Side-chain substitutions in a minibinder against a heavy metal-responsive regulator

The target was a heavy metal-responsive transcriptional regulator from the Terrabacteria group, possibly a single domain of it. Its largely helical site combined a patch of tyrosine, isoleucine and leucine with many polar and charged side chains.

Target sequence: MRIGELAAQTGVSPKTIRYYEDIGLLPAPPRTPSGYREYGGDAPARLGFVRTAQAVGLTLGEIREVLAFRDCGEAPCPHVRQLIEQHAAELTERIAALTAVRAELELLAQRARTTSATAATNAVFCHIIEG

Starting binder, 94 residues: NKLVRDLIEAGRYFVLFVRYQDDDDEDDRRLARIVERIIRRLSRPGISDREAARLARRALRLVREHLRDDDLEEDLRPALRDIEYTARRVIRAQ

The predicted pose of the binder on its target:
Amino acid sequence: MRIGELAAQTGVSPKTIRYYEDIGLLPAPPRTPSGYREYGGDAPARLGFVRTAQAVGLTLGEIREVLAFRDCGEAPCPHVRQLIEQHAAELTERIAALTAVRAELELLAQRARTTSATAATNAVFCHIIEG
Amino acid sequence: NKLVRDLIEAGRYFVLFVRYQDDDDEDDRRLARIVERIIRRLSRPGISDREAARLARRALRLVREHLRDDDLEEDLRPALRDIEYTARRVIRAQ
């Protein structure tokens, strides 16, 4: 199929399809005698996989690695599981960091409720932040 | 090291994607030039872990600020989030 047909089937712009080809997510397609790109029947499924994997948070480099396993005849699912676990671990770390910030804000809010305007402070701007 | 290579790769993908945009946004081009300089420095042989982390923190700050733009081209967001993710991993390896 031509690039326009592939774009219509997948919802991926022709510009993005050429970009994916340039970075190795799509193999370079054979050309017609007239020089037009001729994508094989598996190209829509491959693009669908790329977009789905992006949506769940895999990087383009990680997606290229997964596709390389498949292209070499190896099962990609163990590698995909490992990547998902790495991303989940990163999210766990972000949640912990955000939880710590929220706890600090809750402490400051409690300070604001219990601190009178007459409390002794050396604050230059705001005693709730400066303590 | 693989974490630094992943950040370099994410940066190269973003820089290249900006070239594929139909609507040239000056802010996108400016960020792409800065990211390109960052990944060149990250690519120097023998870069220290400390310098790599410093560059990753700079990339992270810039990308996070750029991601706040509500008018950002939707296909650009994943490229920036890839930089964010890979930069965080470089920083945490310290």

All structures were computer models, and the effects on binding were predicted from them, not measured.

Binder helix 1 lay against target Tyr19, Ile23 and Leu60, while helix 4 ran from target Thr16 and Arg51 past Thr59 to Glu90. Each mutant was made from, and compared with, the best design so far, called the reference.

Leu16Asn + Asp75Asn changed a leucine resting on target Tyr19 and Asp22, and an aspartate that hydrogen-bonded to target Thr16 and paired with Arg51. The mutant was predicted to destabilize the complex severely. No reliable pose emerged, and the loss of either nonpolar surface or charge could have been responsible.

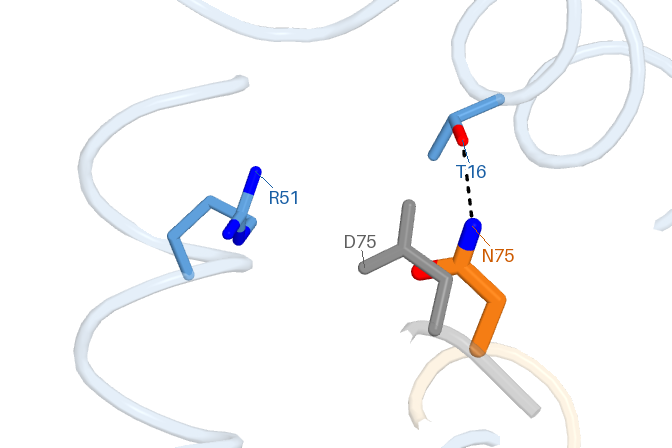
Asp75Asn near target Thr16 and Arg51, with the old side chain gray, the new one orange and target residues blue. Only one of the repeated predictions is pictured each time, with dashes for its possible hydrogen bonds; the text follows the consensus of the predictions, so the two can differ.

Tyr13Leu + Leu16Arg replaced that leucine again, along with a tyrosine that touched target Ile23, Leu60 and Gly61 and hydrogen-bonded to Arg64. Predicted stability was about the same, and the reference stayed. Leu13 kept the Ile23 and Leu60 contacts, while Arg16 lay on target Tyr19 and formed a salt bridge with Asp22. That pairing may have offset lost bonds, including binder Asp75's bridge to target Arg51.

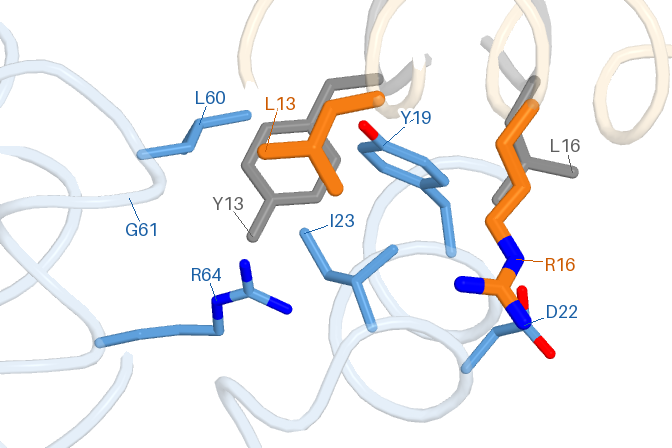
Tyr13Leu + Leu16Arg among target Tyr19, Asp22, Ile23, Leu60 and Arg64.

Asp75Ser + Arg89Gln altered the partner of target Thr16 and Arg51, and an arginine hydrogen-bonded to target Gln86. Strong destabilization was predicted, with no dependable pose. Having now fared badly twice, replacement of Asp75 was the likelier cause.

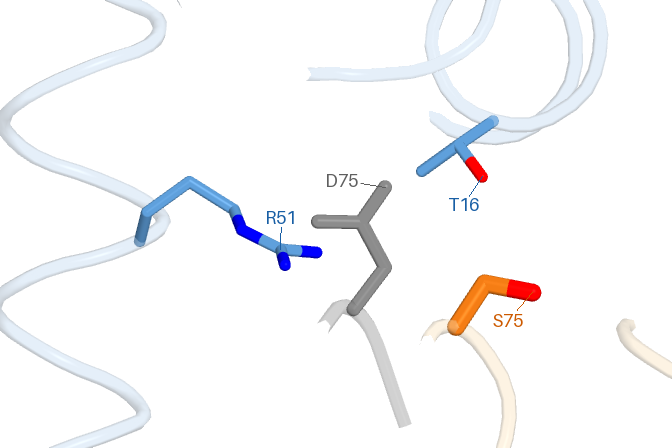
Asp75Ser beside target Thr16 and Arg51.

Leu16Arg + Pro78Asn exchanged the leucine on target Tyr19 and Asp22 and a proline against target Gln54. Computed stability hardly moved, so neither was kept. Arg16 again paired with target Asp22, and Asn78 only grazed Gln54, suggesting that the proline's contact was minor or compensated.

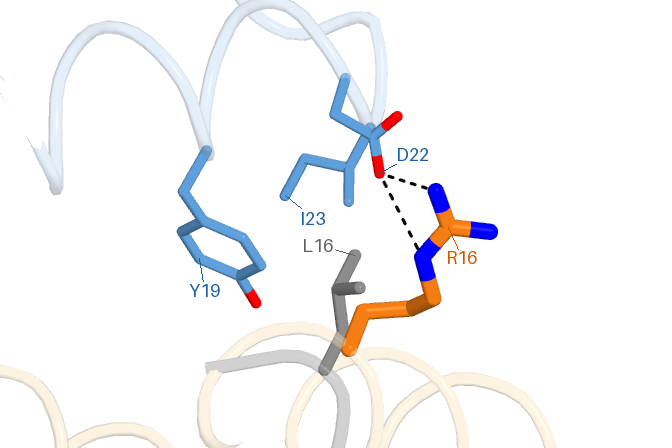
Leu16Arg with target Tyr19, Asp22 and Ile23.

Ala10Tyr + Pro78Phe put aromatic rings in place of an alanine with no steady contact and the proline on target Gln54. This pair was predicted to stabilize the complex and became the reference. Tyr10 hydrogen-bonded to target Thr59 and covered both it and Gly61, while Phe78 lay against target Gln54. Either ring could have helped by burying more surface.

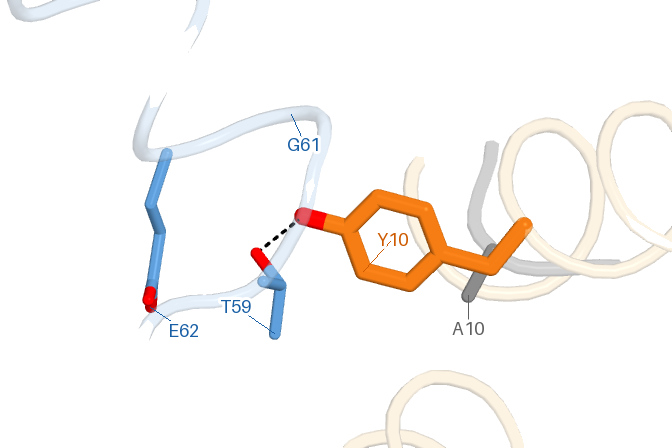
Ala10Tyr near target Thr59, Gly61 and Glu62.

Leu16Phe + Glu74Tyr changed the leucine on target Tyr19 and Asp22 and a glutamate then paired with target Arg51. The modelled complex was greatly destabilized. The binder could not be placed with confidence, and either ring might have crowded the interface.

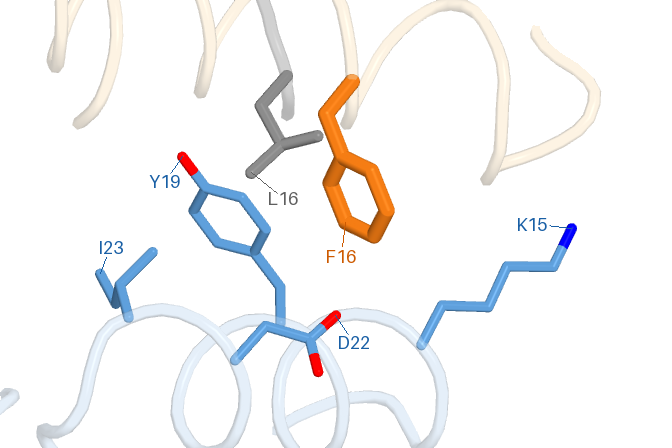
Leu16Phe among target Lys15, Tyr19, Asp22 and Ile23.

Leu16Phe + Arg92Phe combined the same leucine substitution with removal of an arginine bridged to target Glu93. The prediction was again severe destabilization, without a trustworthy pose. Position 16 may have accommodated flexible arginine more readily than a rigid ring, although the lost salt bridge could also have mattered.

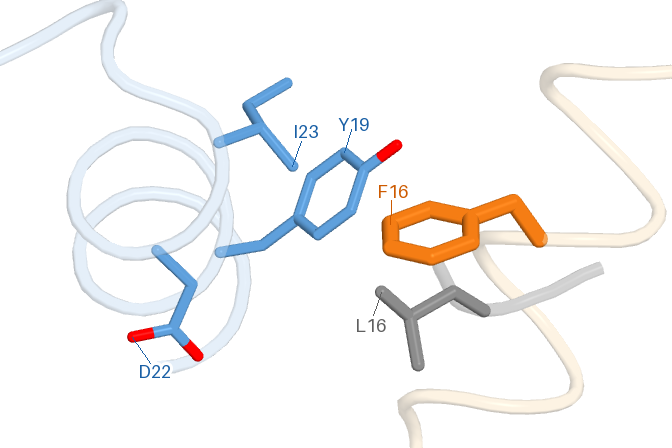
Leu16Phe beside target Tyr19, Asp22 and Ile23.

Phe17Ile + Phe78Leu removed the rings resting on target Tyr19 and Gln54, respectively. Together they were predicted to destabilize the complex sharply. No pose was convincing, perhaps because smaller aliphatic groups could not replace the broad aromatic contacts.

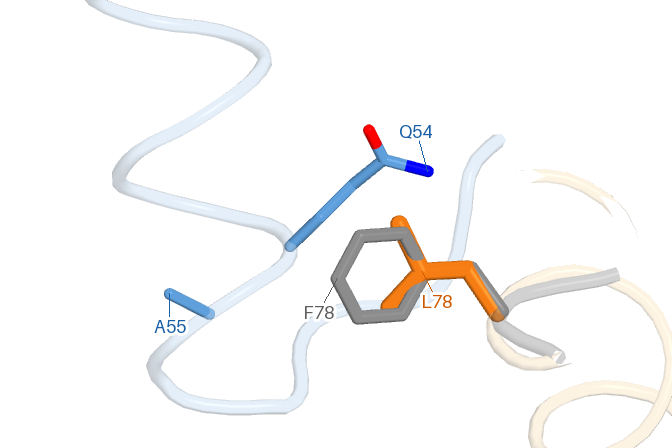
Phe78Leu, laid onto the earlier design's pose, with target Gln54 and Ala55.

Lys2Phe + Phe78Met replaced a lysine paired with target Glu65 and the ring on target Gln54. Predicted stability fell steeply. With the binding geometry unresolved, contacts could not explain the result.

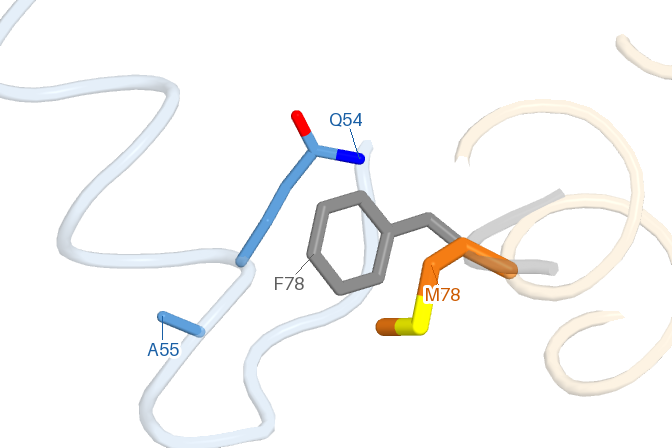
Phe78Met near target Gln54 and Ala55.

Tyr20His + Tyr85Ser changed a tyrosine that lay on target Arg18, Tyr19 and Asp22, hydrogen-bonding to the last, and another spanning target Thr59, His87 and Glu90. The mutant was predicted to be strongly destabilizing. It had no reliable pose, plausibly because both helices gave up packing surface at once.

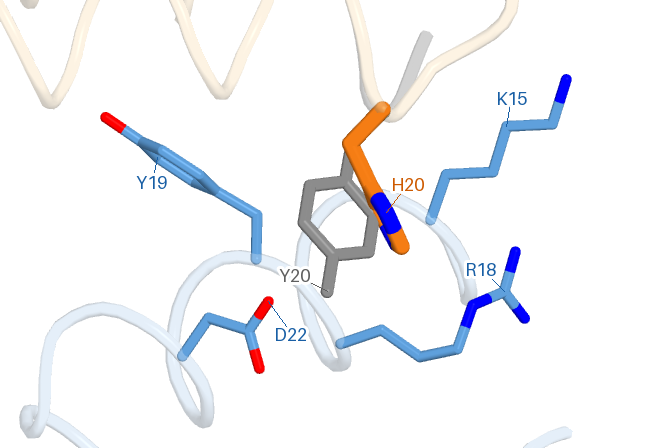
Tyr20His, laid onto the earlier design's pose, with target Lys15, Arg18, Tyr19 and Asp22.

Tyr13Ile + Asp82Glu altered the tyrosine on target Ile23 and Leu60, and an aspartate that touched target Thr59 and hydrogen-bonded to the Leu60 backbone. A large destabilization was computed, and the pose was uncertain. The backbone bond may have required aspartate's short reach, or beta-branched isoleucine may have fitted less well than leucine had.

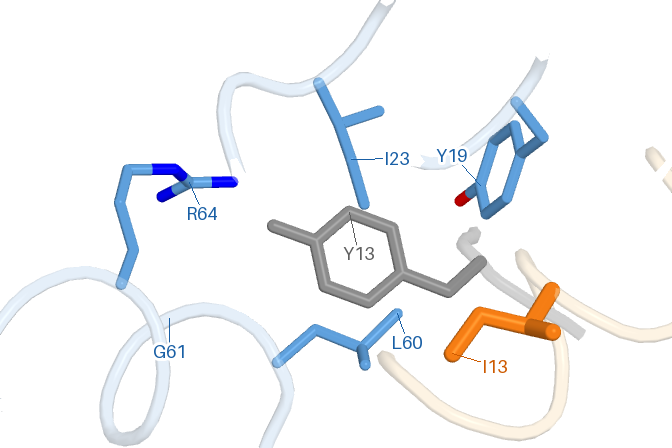
Tyr13Ile among target Tyr19, Ile23, Leu60 and Arg64.

Phe17Leu + Arg89Asn replaced the ring on target Tyr19 and the arginine against target Gln86. The complex was predicted to be far less stable, and no clear pose formed. This fitted a need for an aromatic residue at 17, though Arg89 could equally have contributed.

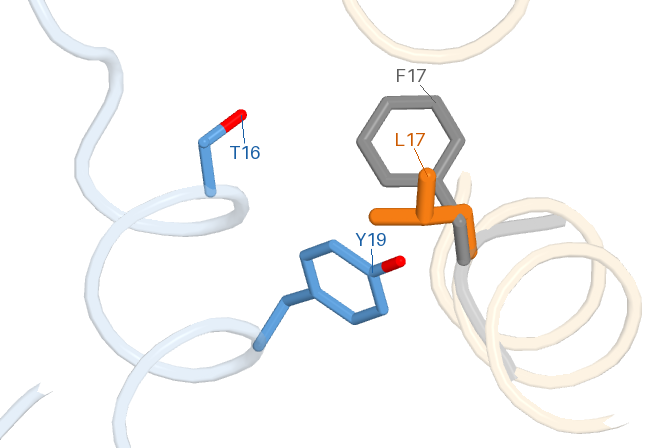
Phe17Leu, laid onto the earlier design's pose, with target Thr16 and Tyr19.

Tyr20Trp + Arg89Thr enlarged the ring on target Arg18, Tyr19 and Asp22 and shortened the side chain reaching target Gln86. Modelling indicated severe destabilization and gave no credible pose. Tyrosine's shape may have suited position 20 better than a smaller or larger ring, but Arg89 again confounded the comparison.

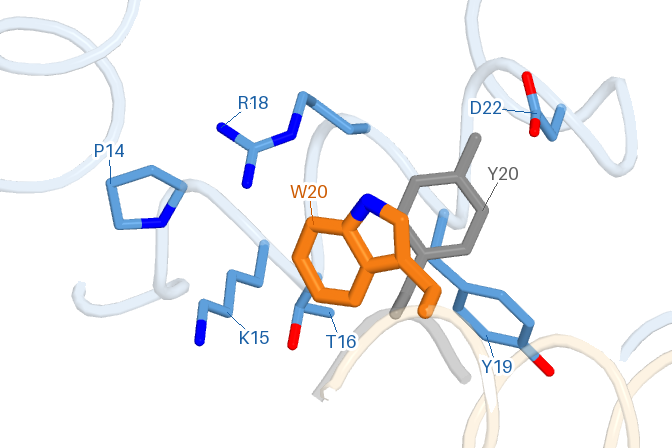
Tyr20Trp, laid onto the earlier design's pose, with target Lys15, Arg18, Tyr19 and Asp22.

Glu74Ile + Arg81Gln changed the glutamate bridged to target Arg51 and an arginine hydrogen-bonded to the backbone of target Gln54. The substitutions were predicted to stabilize the complex, and both were carried forward. Ile74 merely brushed Arg51 and Gln81 had no lasting contact, so their own interactions did not explain the gain. Binder Asp75 acquired a hydrogen bond to target Tyr20, which may have helped.

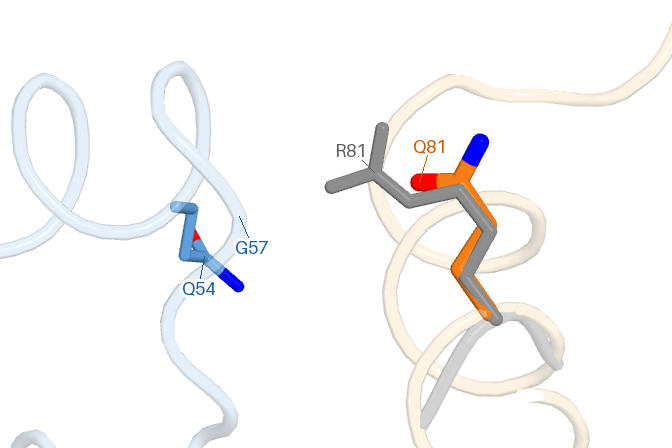
Arg81Gln near target Gln54 and Gly57.

Tyr13Leu + Ala79Leu replaced the tyrosine contacting target Ile23, Leu60 and Arg64, and an alanine without a steady partner. Stabilization was predicted, making this the new reference. Leu13 retained the Ile23 and Leu60 packing and a backbone hydrogen bond with target Tyr19. Leu79 also reached Tyr19, and binder Asp22 gained a salt bridge to target Lys15. Since Tyr13Leu had earlier been part of a neutral pair, the added nonpolar contact at 79 was a plausible but unproven cause.

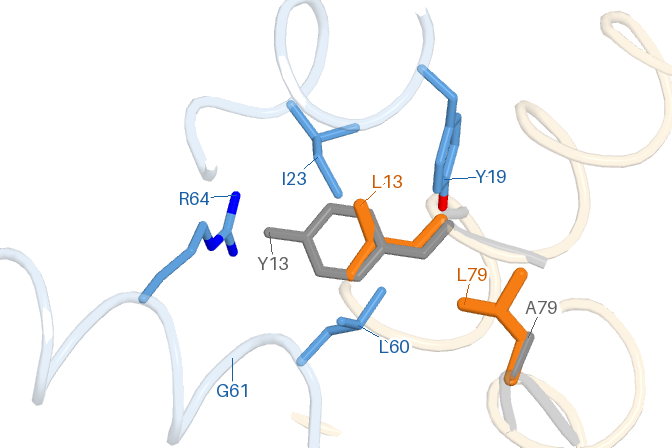
Tyr13Leu + Ala79Leu with target Tyr19, Ile23, Leu60 and Arg64.

Lys2Tyr + Arg89Tyr exchanged a lysine that now only skimmed target Glu65 and the arginine hydrogen-bonded to target Gln86. The pair was predicted to destabilize the complex and was dropped. Tyr2 reached target His79, but Tyr89 scarcely met Gln86, and binder Tyr85 and Arg92 lost packing against target Glu90 and Glu93. Loosening along helix 4 probably outweighed the new contacts.

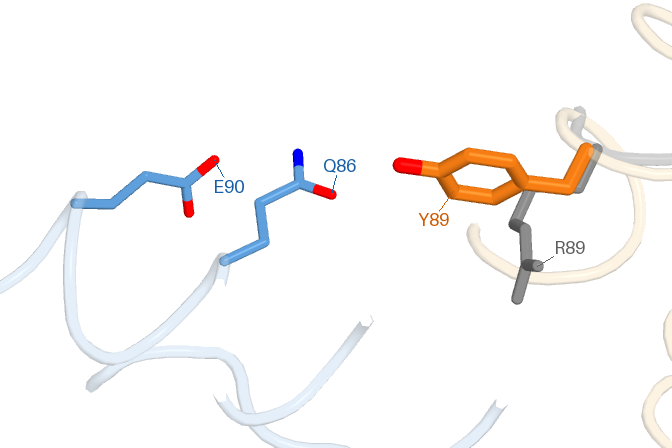
Arg89Tyr beside target Gln86 and Glu90.

Phe78Leu + Arg92Leu changed the ring on target Gln54 and an arginine bridged to target Glu90 and Glu93. Computed stability declined, leaving the reference in place. Leu78 still touched Gln54, whereas Leu92 had no steady contact, pointing to the lost charge pairing as a likely cost.

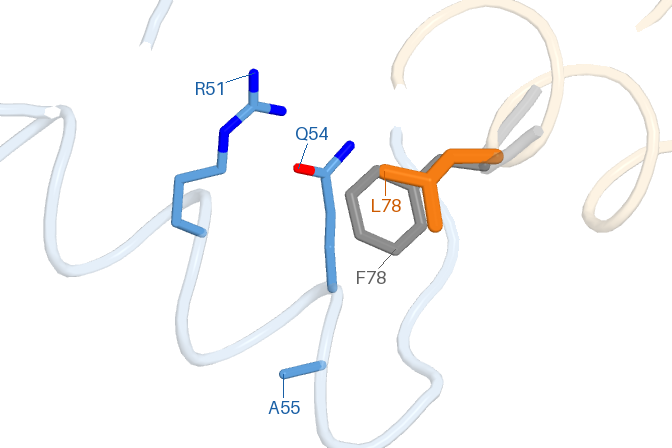
Phe78Leu with target Arg51, Gln54 and Ala55.

The best design carried Ala10Tyr + Tyr13Leu + Glu74Ile + Pro78Phe + Ala79Leu + Arg81Gln. It was predicted to form a far more stable complex than the starting binder, with a confidently modelled interface.

Final binder: NKLVRDLIEYGRLFVLFVRYQDDDDEDDRRLARIVERIIRRLSRPGISDREAARLARRALRLVREHLRDDDLEIDLRFLLQDIEYTARRVIRAQ

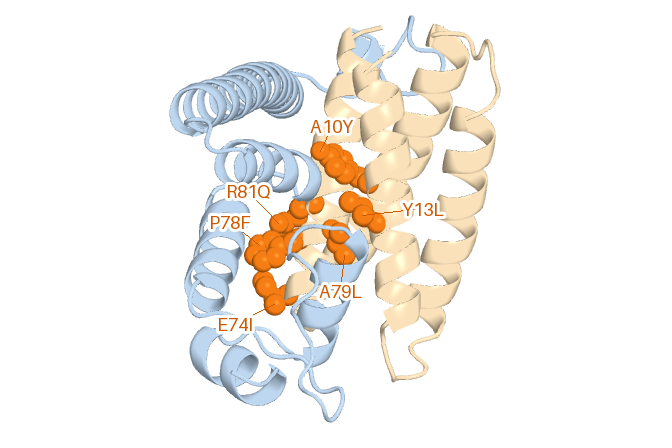
The final complex, with the target pale blue, the binder pale orange and side chains that differ from the start as orange spheres.

Because substitutions always came in pairs, preferences at single positions remained inferences. The predictions favored surrounding target Tyr19 with binder Leu16, Phe17, Tyr20 and Leu79, with leucine at 13 sufficient to cover target Ile23 and Leu60. Around target Thr59 they favored binder Tyr10, Tyr85 and the short Asp82, with Phe78 against target Gln54. The preferred polar partners were binder Asp75 for target Thr16, Tyr20 and Arg51, binder Arg89 for target Gln86, and binder Arg92 for target Glu90 and Glu93. The charges at binder positions 74 and 81 were dispensable when removed together. The predictions argued against mutants that neutralized Asp75, replaced Arg89 or Arg92, put asparagine or phenylalanine at 16, combined Ile13 with Glu82, or exchanged the binder's rings at 17, 20, 78 or 85.